# Varying an antibody Fv against enamine/imine deaminase

An isoleucine on a helix of bacterial enamine/imine deaminase offers a hydrophobic foothold in a site otherwise rich in charged side chains. This site was the target for a series of antibody Fv mutants.

Target sequence: MSKKQAFGASHVPLSPAVRAGDTVYISGQVPMGADGKIVDGGIEVQTAQVLENIKAALALAGASMEDVVKTTIWLEDARDFGRMNAIYATYFPKDPPARTTVESRLMIDIKIEIEAIAYAPQK

Starting Fv: VH: QVQLVQSGAEVKKPGASVKVSCKAFGYTLTNFFIHWVRQAPGQGLEWVGWILLSNGLTRYAQKFQGRVTMTRDTSISTAYMELSRLRSDDTAVYYCARGRSKEDFGILAYWGQGTMVTVSS VL: DIQMTQSPSSVSASVGDRVTIACQASQSIYDDLNWYQQRPGKAPQLLIYKATSLQSGVPSRFSGSGSGTDFTLTINSLQPEDFATYYCQQNYYAELTFGGGTKLEIK

Backbone model:
């Protein structure tokens, strides 16, 4: 069978989701709303939108938030850590995935970007 | 101008539920959080929780977990807080509040007038 | 939860006096500290945000200082309308917590 499957489309050279066997890789999600624009709001609003975008990308590959085993979080400002965590916890209320969080400049004017890796065996 | 207008006072018996409304005026209800804060007579301010109006995401103070439910109806710009299994120490004024700006989530610049909820036999 | 401790719990002062109110956080909240004024029977009103920034419409006799764990609200030259209860509140975490309040009474 195919070694990998790509899901979704992008205007830059990336796939929103890629499945390789039982593992699903989600490209770093930014807080882009359904209208294709960065949502207007602070770290709490942007975190919620990024995690909704991760959920949607997982669904393209037949996976869900419960399947996520690793996340990586980039924050523009480390001071946002506590407020980000409060939102993040509502998306992973039980057995949260392994995680890396770092402060970094981001490629566009946003407060947060998150990537995810899921383990989702196929039927 | 931003205004938050709350429903009127309620008198309830122990064990009942109460649902308080908070209607927003003067802005579009998108990407804002509505906070609920209560104050028992002669006491300080106590944060109850928040709801994100765009998608209904909520977070509650641990003390209220399992007894409080926050909802919204964006078509009428209204947020709700429902508190169940009321007891006498739930007697308080319940305020809704909004952040100063979309960037200033927890800086509570706009407050409703408050709703007195009295729980007595 | 971040515990916010205000002191004193009450203070008596005269018009024209200078008053300071302290607020201590149980762990560092950087400058994510806000001050509110509440007059009897009214909703709280925001005075100071981010420890030192004056909210629009608030008289310049109000000022805030501090960072980390120790914060102060100062009211210079008290006016009759300043007799109220004052609360500090942290928003470093999305679970907000308030101090116990400081009641400022006329002497």

All structures and binding effects here are model predictions, and experiments might show otherwise. Binder residues carry the prefix H: (heavy chain) or L: (light chain), and target residues have none. Numbering is sequential along each chain.

At the start, that isoleucine, Ile87, lay against H:Phe33 and H:Trp50, while H:Leu57 rested on Thr90 and Tyr91. H:Asn31 and CDR-H3 met the loop from Asp40 to Gly42, and light-chain aspartates paired with Arg79 and Arg83. Each mutant was built on, and compared with, the best design so far, called the incumbent.

## H:E103D/H:F105Y

Under H:E103D/H:F105Y, interaction with the target was predicted to be disfavoured. In the incumbent's CDR-H3, H:Glu103 lay over Gly41 and Gly42 and formed a salt bridge with Lys111, while H:Phe105 leaned on Glu44. Aspartate keeps the charge with less reach, and tyrosine adds a hydroxyl that needs room. The mutant could not be placed reliably on the target, so the cause stayed open.

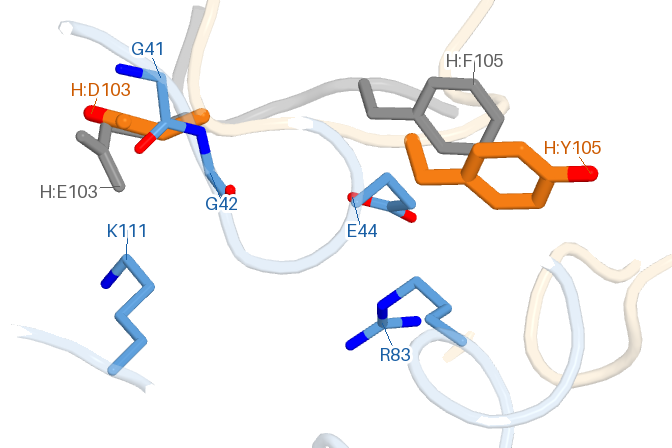
H:E103D/H:F105Y, with old side chains in gray, new ones in orange, and target residues Gly41, Gly42, Glu44, Arg83 and Lys111 in blue. In every panel, a dashed line is a polar contact in that particular model; a bond that most other predictions lack is treated as absent in the text.

## H:E103S/L:Y92G

Predicted affinity for H:E103S/L:Y92G went down. Serine removed a negative charge near Asp40, but also the means of forming a salt bridge with Lys111. In CDR-L3, L:Tyr92 had shared a backbone hydrogen bond with Arg83. Glycine can make that bond too, although its flexibility may have loosened the loop. No dependable pose emerged to test either idea.

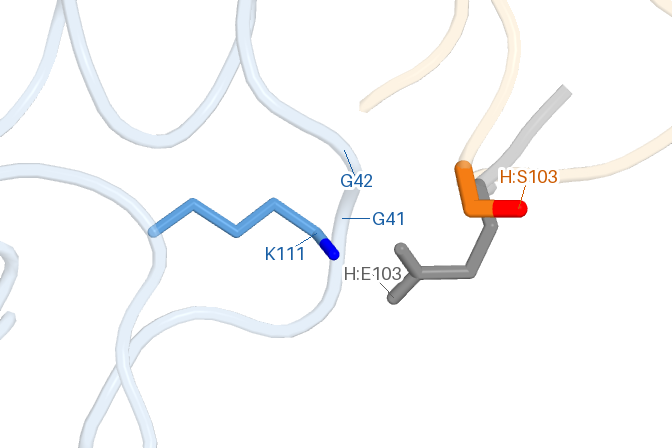
H:E103S beside target residues Gly41, Gly42 and Lys111.

## H:F33R/L:D32A

The binder carrying H:F33R/L:D32A underperformed the incumbent in modelled binding. H:Phe33 in CDR-H1 had pressed against Glu44 and Ile87, and L:Asp32 in CDR-L1 had paired with Arg79 and Arg83. The new arrangement was uncertain. Arginine might suit Glu44, but bringing a charge beside Ile87 and removing the light-chain carboxylate were both plausible costs.

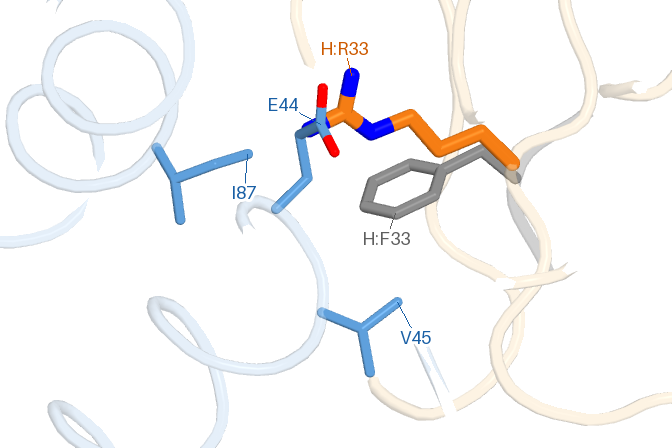
H:F33R laid onto the incumbent's pose, with target residues Glu44, Val45 and Ile87.

## H:N55L/H:K102T

The computed binding outcome for H:N55L/H:K102T, relative to the incumbent, was a gain. In CDR-H2, H:Asn55 had only grazed Ala48, Glu52 and Tyr91, whereas leucine settled against Ala48 and Glu52. An alanine methyl and the carbon stem of a glutamate can together make a good seat for a nonpolar side chain.

H:Thr102 kept the backbone hydrogen bond to Gly42 but gave up lysine's packing and salt bridge with Asp40. Elsewhere, the bonds from L:Asp32 and L:Tyr92 to Arg83 were lost, as was the packing of H:Arg59 against Ala86. The leucine may have outweighed these losses, though neither substitution was tested alone. Both were carried forward.

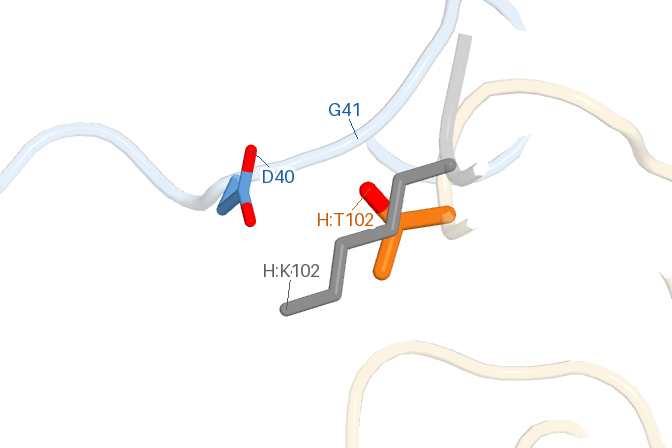
H:K102T beside target residues Asp40 and Gly41.

## H:L57N/L:Y92G

With H:L57N/L:Y92G, the binder was predicted to grip the target far worse. H:Leu57 in CDR-H2 had covered Thr90 and Tyr91, and L:Tyr92 by now rested on Gly82. Asparagine is close to leucine in size but costly to bury, and glycine leaves no side chain to pack. Lost nonpolar contact was a reasonable inference, although the mutant had no trustworthy pose.

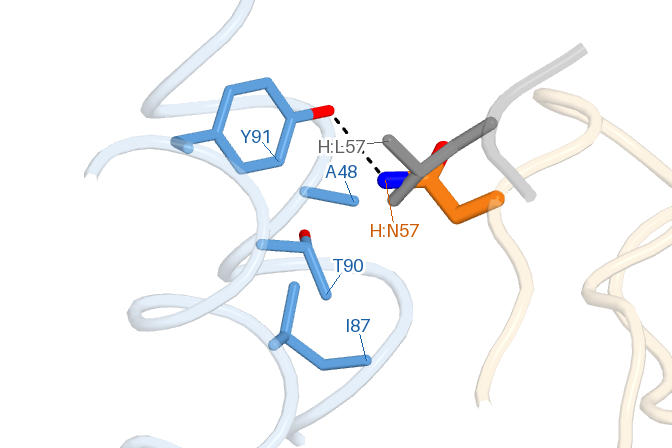
H:L57N among target residues Ala48, Ile87, Thr90 and Tyr91.

## H:T102F/H:F105S

Under H:T102F/H:F105S, the predicted interaction was essentially unaffected. H:Phe102 lay against Asp40 and Gly41 in place of the backbone bond to Gly42, while H:Ser105 hydrogen-bonded to Glu44 where a ring had packed. The light chain regained bonds to Arg83 and contact with Gly82, but L:Ala94 left Ala86. These trades apparently cancelled, and the incumbent stayed.

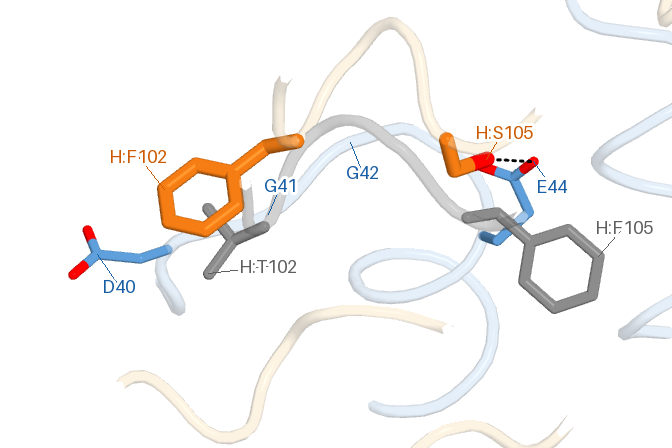
H:T102F/H:F105S with target residues Asp40, Gly41, Gly42 and Glu44.

## H:L53F/L:N91D

Predicted affinity for H:L53F/L:N91D went up sharply. Neither position, in CDR-H2 and CDR-L3 respectively, touched the target consistently just before or after the change. H:Asn31 gained packing against Asp40, and H:Arg59 lost its hydrogen bond to the Ala86 backbone, which hardly explains so large a gain. Phenylalanine may have braced its loop, or aspartate may have complemented the target's arginines from a distance. This mutant became the incumbent.

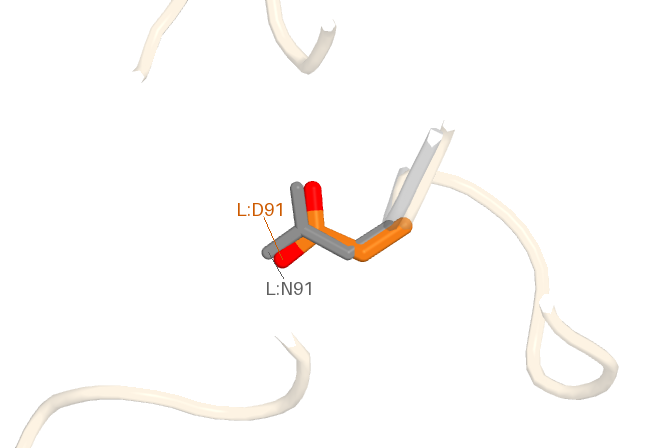
L:N91D, with no target residue near enough to be drawn.

## H:L52N/L:D31N

The binder carrying H:L52N/L:D31N fell far short of the incumbent in modelled binding. H:Leu52 in CDR-H2 had made a hydrophobic contact with Val45, which asparagine did not keep. H:Asn31 also lost its packing against Asp40, and H:Glu103 its salt bridge with Lys111. Neither L:Asp31 nor its replacement in CDR-L1 held a steady contact, so suspicion fell on the missing leucine, without proof.

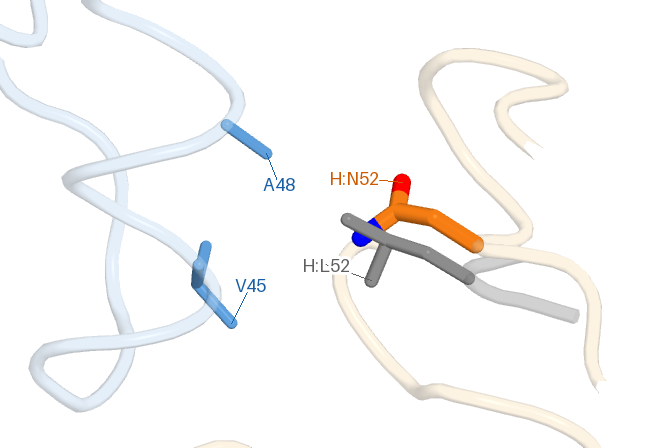
H:L52N beside target residues Val45 and Ala48.

## H:L55Y/H:L57F

Against the incumbent, the computed outcome for H:L55Y/H:L57F was a large loss. H:Leu55 had spanned Ala48, Gln49 and Glu52, but tyrosine kept only Ala48. H:Phe57 retained Thr90 and Tyr91 and reached Ile87, while H:Phe33 and H:Trp50 both lost that residue. The larger rings seemed to have shifted the binder, and new contacts with Arg79 and Arg83 did not compensate. A side chain can gain a contact at its neighbours' expense.

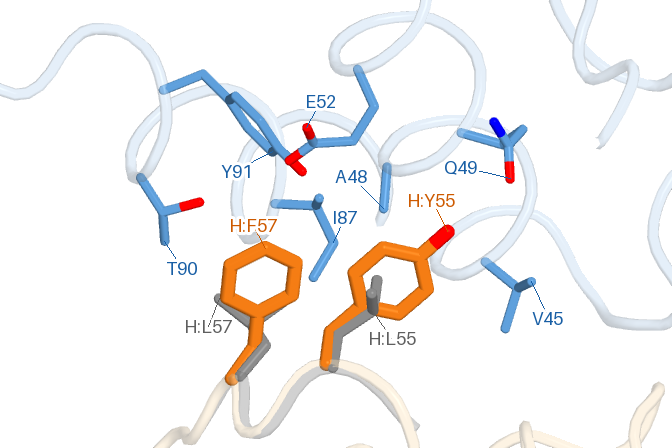
H:L55Y/H:L57F, with the old binder laid onto the new pose, near target residues Ala48, Gln49, Glu52, Ile87, Thr90 and Tyr91.

## H:L52D/H:L55Y

With H:L52D/H:L55Y, the expected grip on the target was far weaker. The leucines had lain along one helix, H:Leu52 on Val45 and H:Leu55 on Ala48, Gln49 and Glu52. The mutant's placement was unresolved, but a carboxylate is a poor partner for valine, especially on an acidic surface, and tyrosine may again have fitted badly.

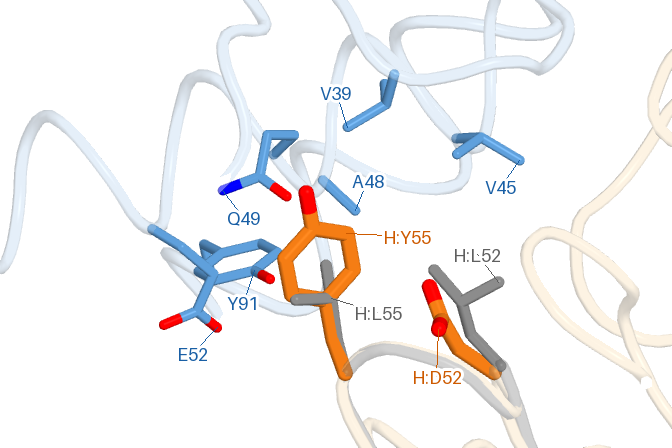
H:L52D/H:L55Y laid onto the incumbent's pose, near target residues Val45, Ala48, Gln49 and Glu52.

## H:T58S/H:T102K

Under H:T58S/H:T102K, binding was predicted to be disfavoured. The returning lysine recovered its packing and salt bridge with Asp40 and kept the backbone bond to Gly42. In CDR-H2, serine lost the faint contact of H:Thr58 with Thr90, and neighbouring H:Arg59 lost its hydrogen bond to that residue. Either substitution could have been responsible. Surface salt bridges often yield little, because both partners are already well served by water.

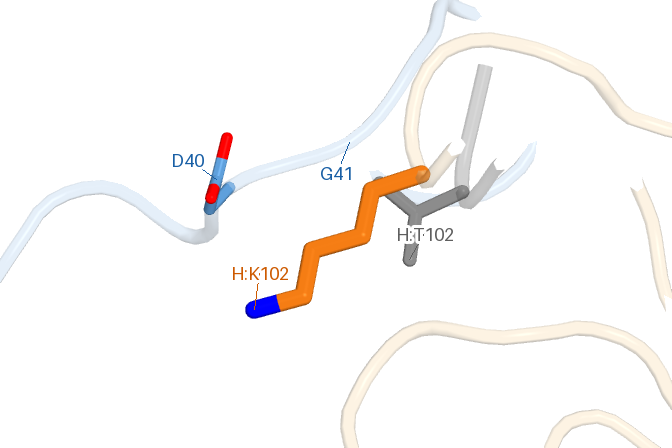
H:T102K beside target residues Asp40 and Gly41.

## H:F33M/L:Y93V

Predicted affinity for H:F33M/L:Y93V dropped steeply. H:Phe33 had bridged Glu44 and Ile87, whereas L:Tyr93 in CDR-L3 merely brushed Ala86. Methionine is hydrophobic but lacks a flat, rigid face, so shape may have mattered here. With no reliable structure for the mutant, an effect of valine on its loop remained possible too.

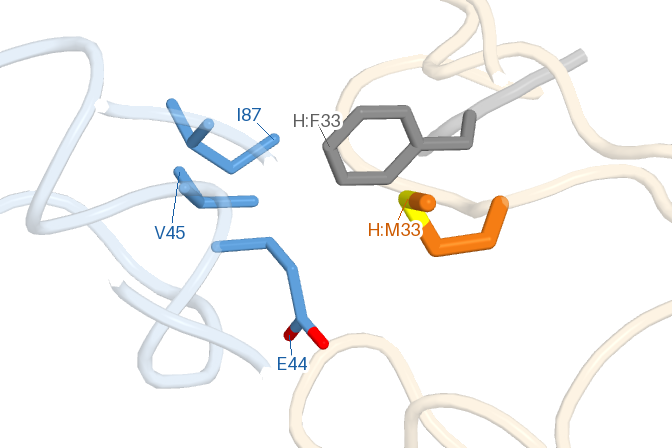
H:F33M among target residues Glu44, Val45 and Ile87.

## H:N31V/L:A94V

Carrying H:N31V/L:A94V, the binder trailed the incumbent by a wide margin in modelled binding. H:Asn31 in CDR-H1 had hydrogen-bonded to the Asp40 backbone while touching Asp40 and Val45. Valine, with no polar side-chain group, kept only Val45. In CDR-L3, L:Val94 met Ala86 as alanine had, while H:Arg59 lost its bond to Thr90. The missing amide offered the simplest explanation, though extra bulk near Ala86 could have contributed.

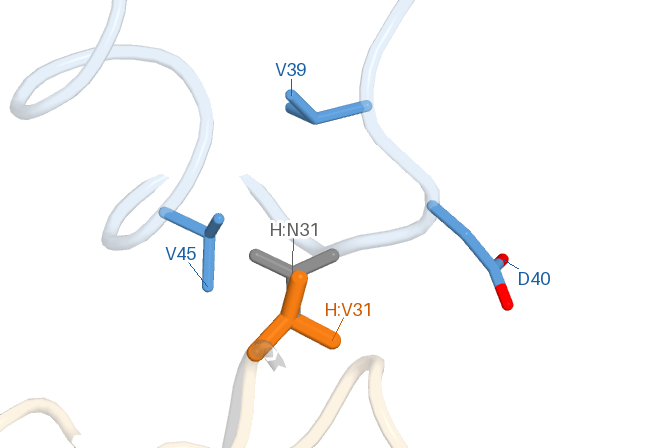
H:N31V with target residues Val39, Asp40 and Val45.

## H:F33N/H:E103T

The computed outcome for H:F33N/H:E103T was a heavy loss relative to the incumbent. A small polar amide replaced the ring that had covered Glu44 and Ile87. Threonine removed a charge that had been attracted to Lys111 but lay close to the like charge of Asp40. No convincing pose was obtained, and this pair alone could not apportion the loss.

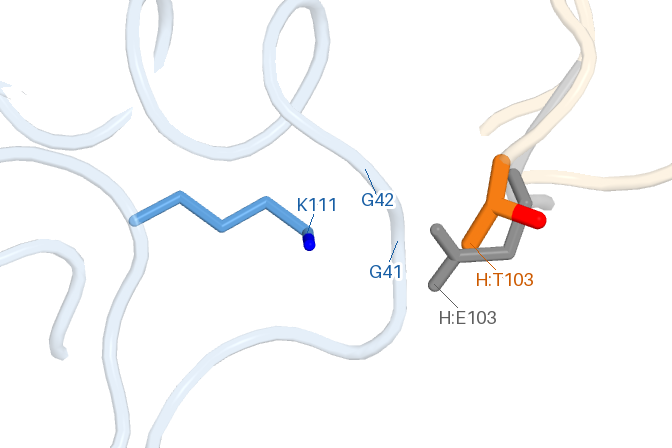
H:E103T beside target residues Gly41, Gly42 and Lys111.

## H:E103T/L:A94G

With H:E103T/L:A94G, the binder was predicted to grip the target better. H:Thr103 nestled against Gly42, giving up the Lys111 salt bridge but escaping the like charge of Asp40. L:Gly94 only skimmed Ala86, where alanine had packed, and H:Arg59 moved its hydrogen bond from Thr90 to the Ala86 backbone. Both substitutions were kept.

Relief from repulsion and room for the arginine were both possible reasons. Serine had also removed this charge in a losing mutant, but it lacks threonine's methyl and came with L:Y92G. Since threonine was tolerated here, H:F33N probably drove the preceding loss.

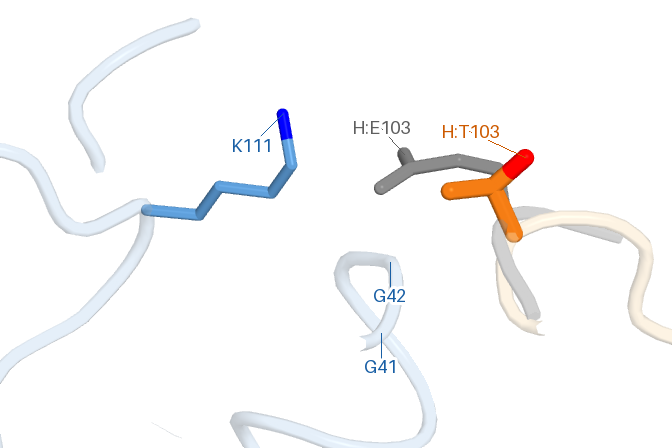
H:E103T with target residues Gly41, Gly42 and Lys111.

## The resulting design

The best design overall carried H:L53F/H:N55L/H:K102T/H:E103T/L:N91D/L:A94G. It was predicted to bind far better than the start, through a confidently modelled interface.

Final Fv: VH: QVQLVQSGAEVKKPGASVKVSCKAFGYTLTNFFIHWVRQAPGQGLEWVGWILFSLGLTRYAQKFQGRVTMTRDTSISTAYMELSRLRSDDTAVYYCARGRSTTDFGILAYWGQGTMVTVSS VL: DIQMTQSPSSVSASVGDRVTIACQASQSIYDDLNWYQQRPGKAPQLLIYKATSLQSGVPSRFSGSGSGTDFTLTINSLQPEDFATYYCQQDYYGELTFGGGTKLEIK

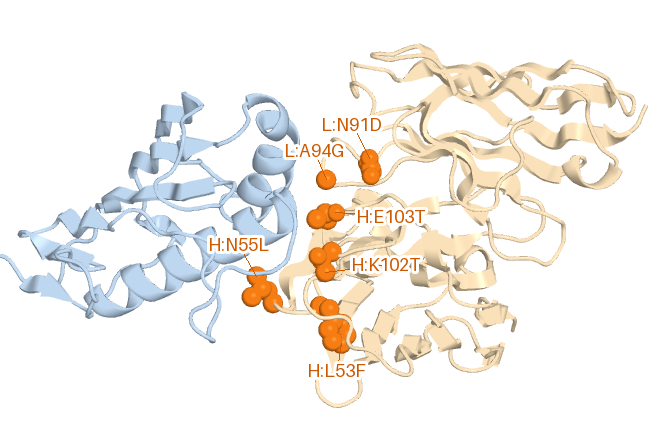
The whole final complex, with the target in pale blue, the binder in pale orange, and side chains that differ from the start as orange spheres.

## What this target wants from a binder

The predictions favoured a closely fitted nonpolar surface over the target's helices. That meant aromatic rings on Ile87 from H:Phe33 and H:Trp50, and leucines at H:52 near Val45, at H:55 on Ala48, Gln49 and Glu52, and at H:57 on Thr90 and Tyr91. H:Phe105 covered Glu44, although a hydrogen-bonding serine was tolerated in one pairing.

At the acidic loop, they favoured small, neutral, polar residues: in the final design, H:Asn31 and H:Thr102 bonded to the Asp40 backbone, and H:Thr103 lay on Gly42. At Arg83 they favoured carboxylates, with L:Asp32 and L:Asp91 both ending in salt bridges despite the nearby positive charge of L:Lys50. L:Tyr92 lay alongside, against Gly82 and Arg83.

The changes to avoid, on these predictions, were replacing H:Phe33, making the contacting CDR-H2 leucines polar or aromatic, removing the H:Asn31 amide, and reducing L:Tyr92 to glycine. Because substitutions always came in pairs, each preference remains an inference, firmest where different mutants agreed.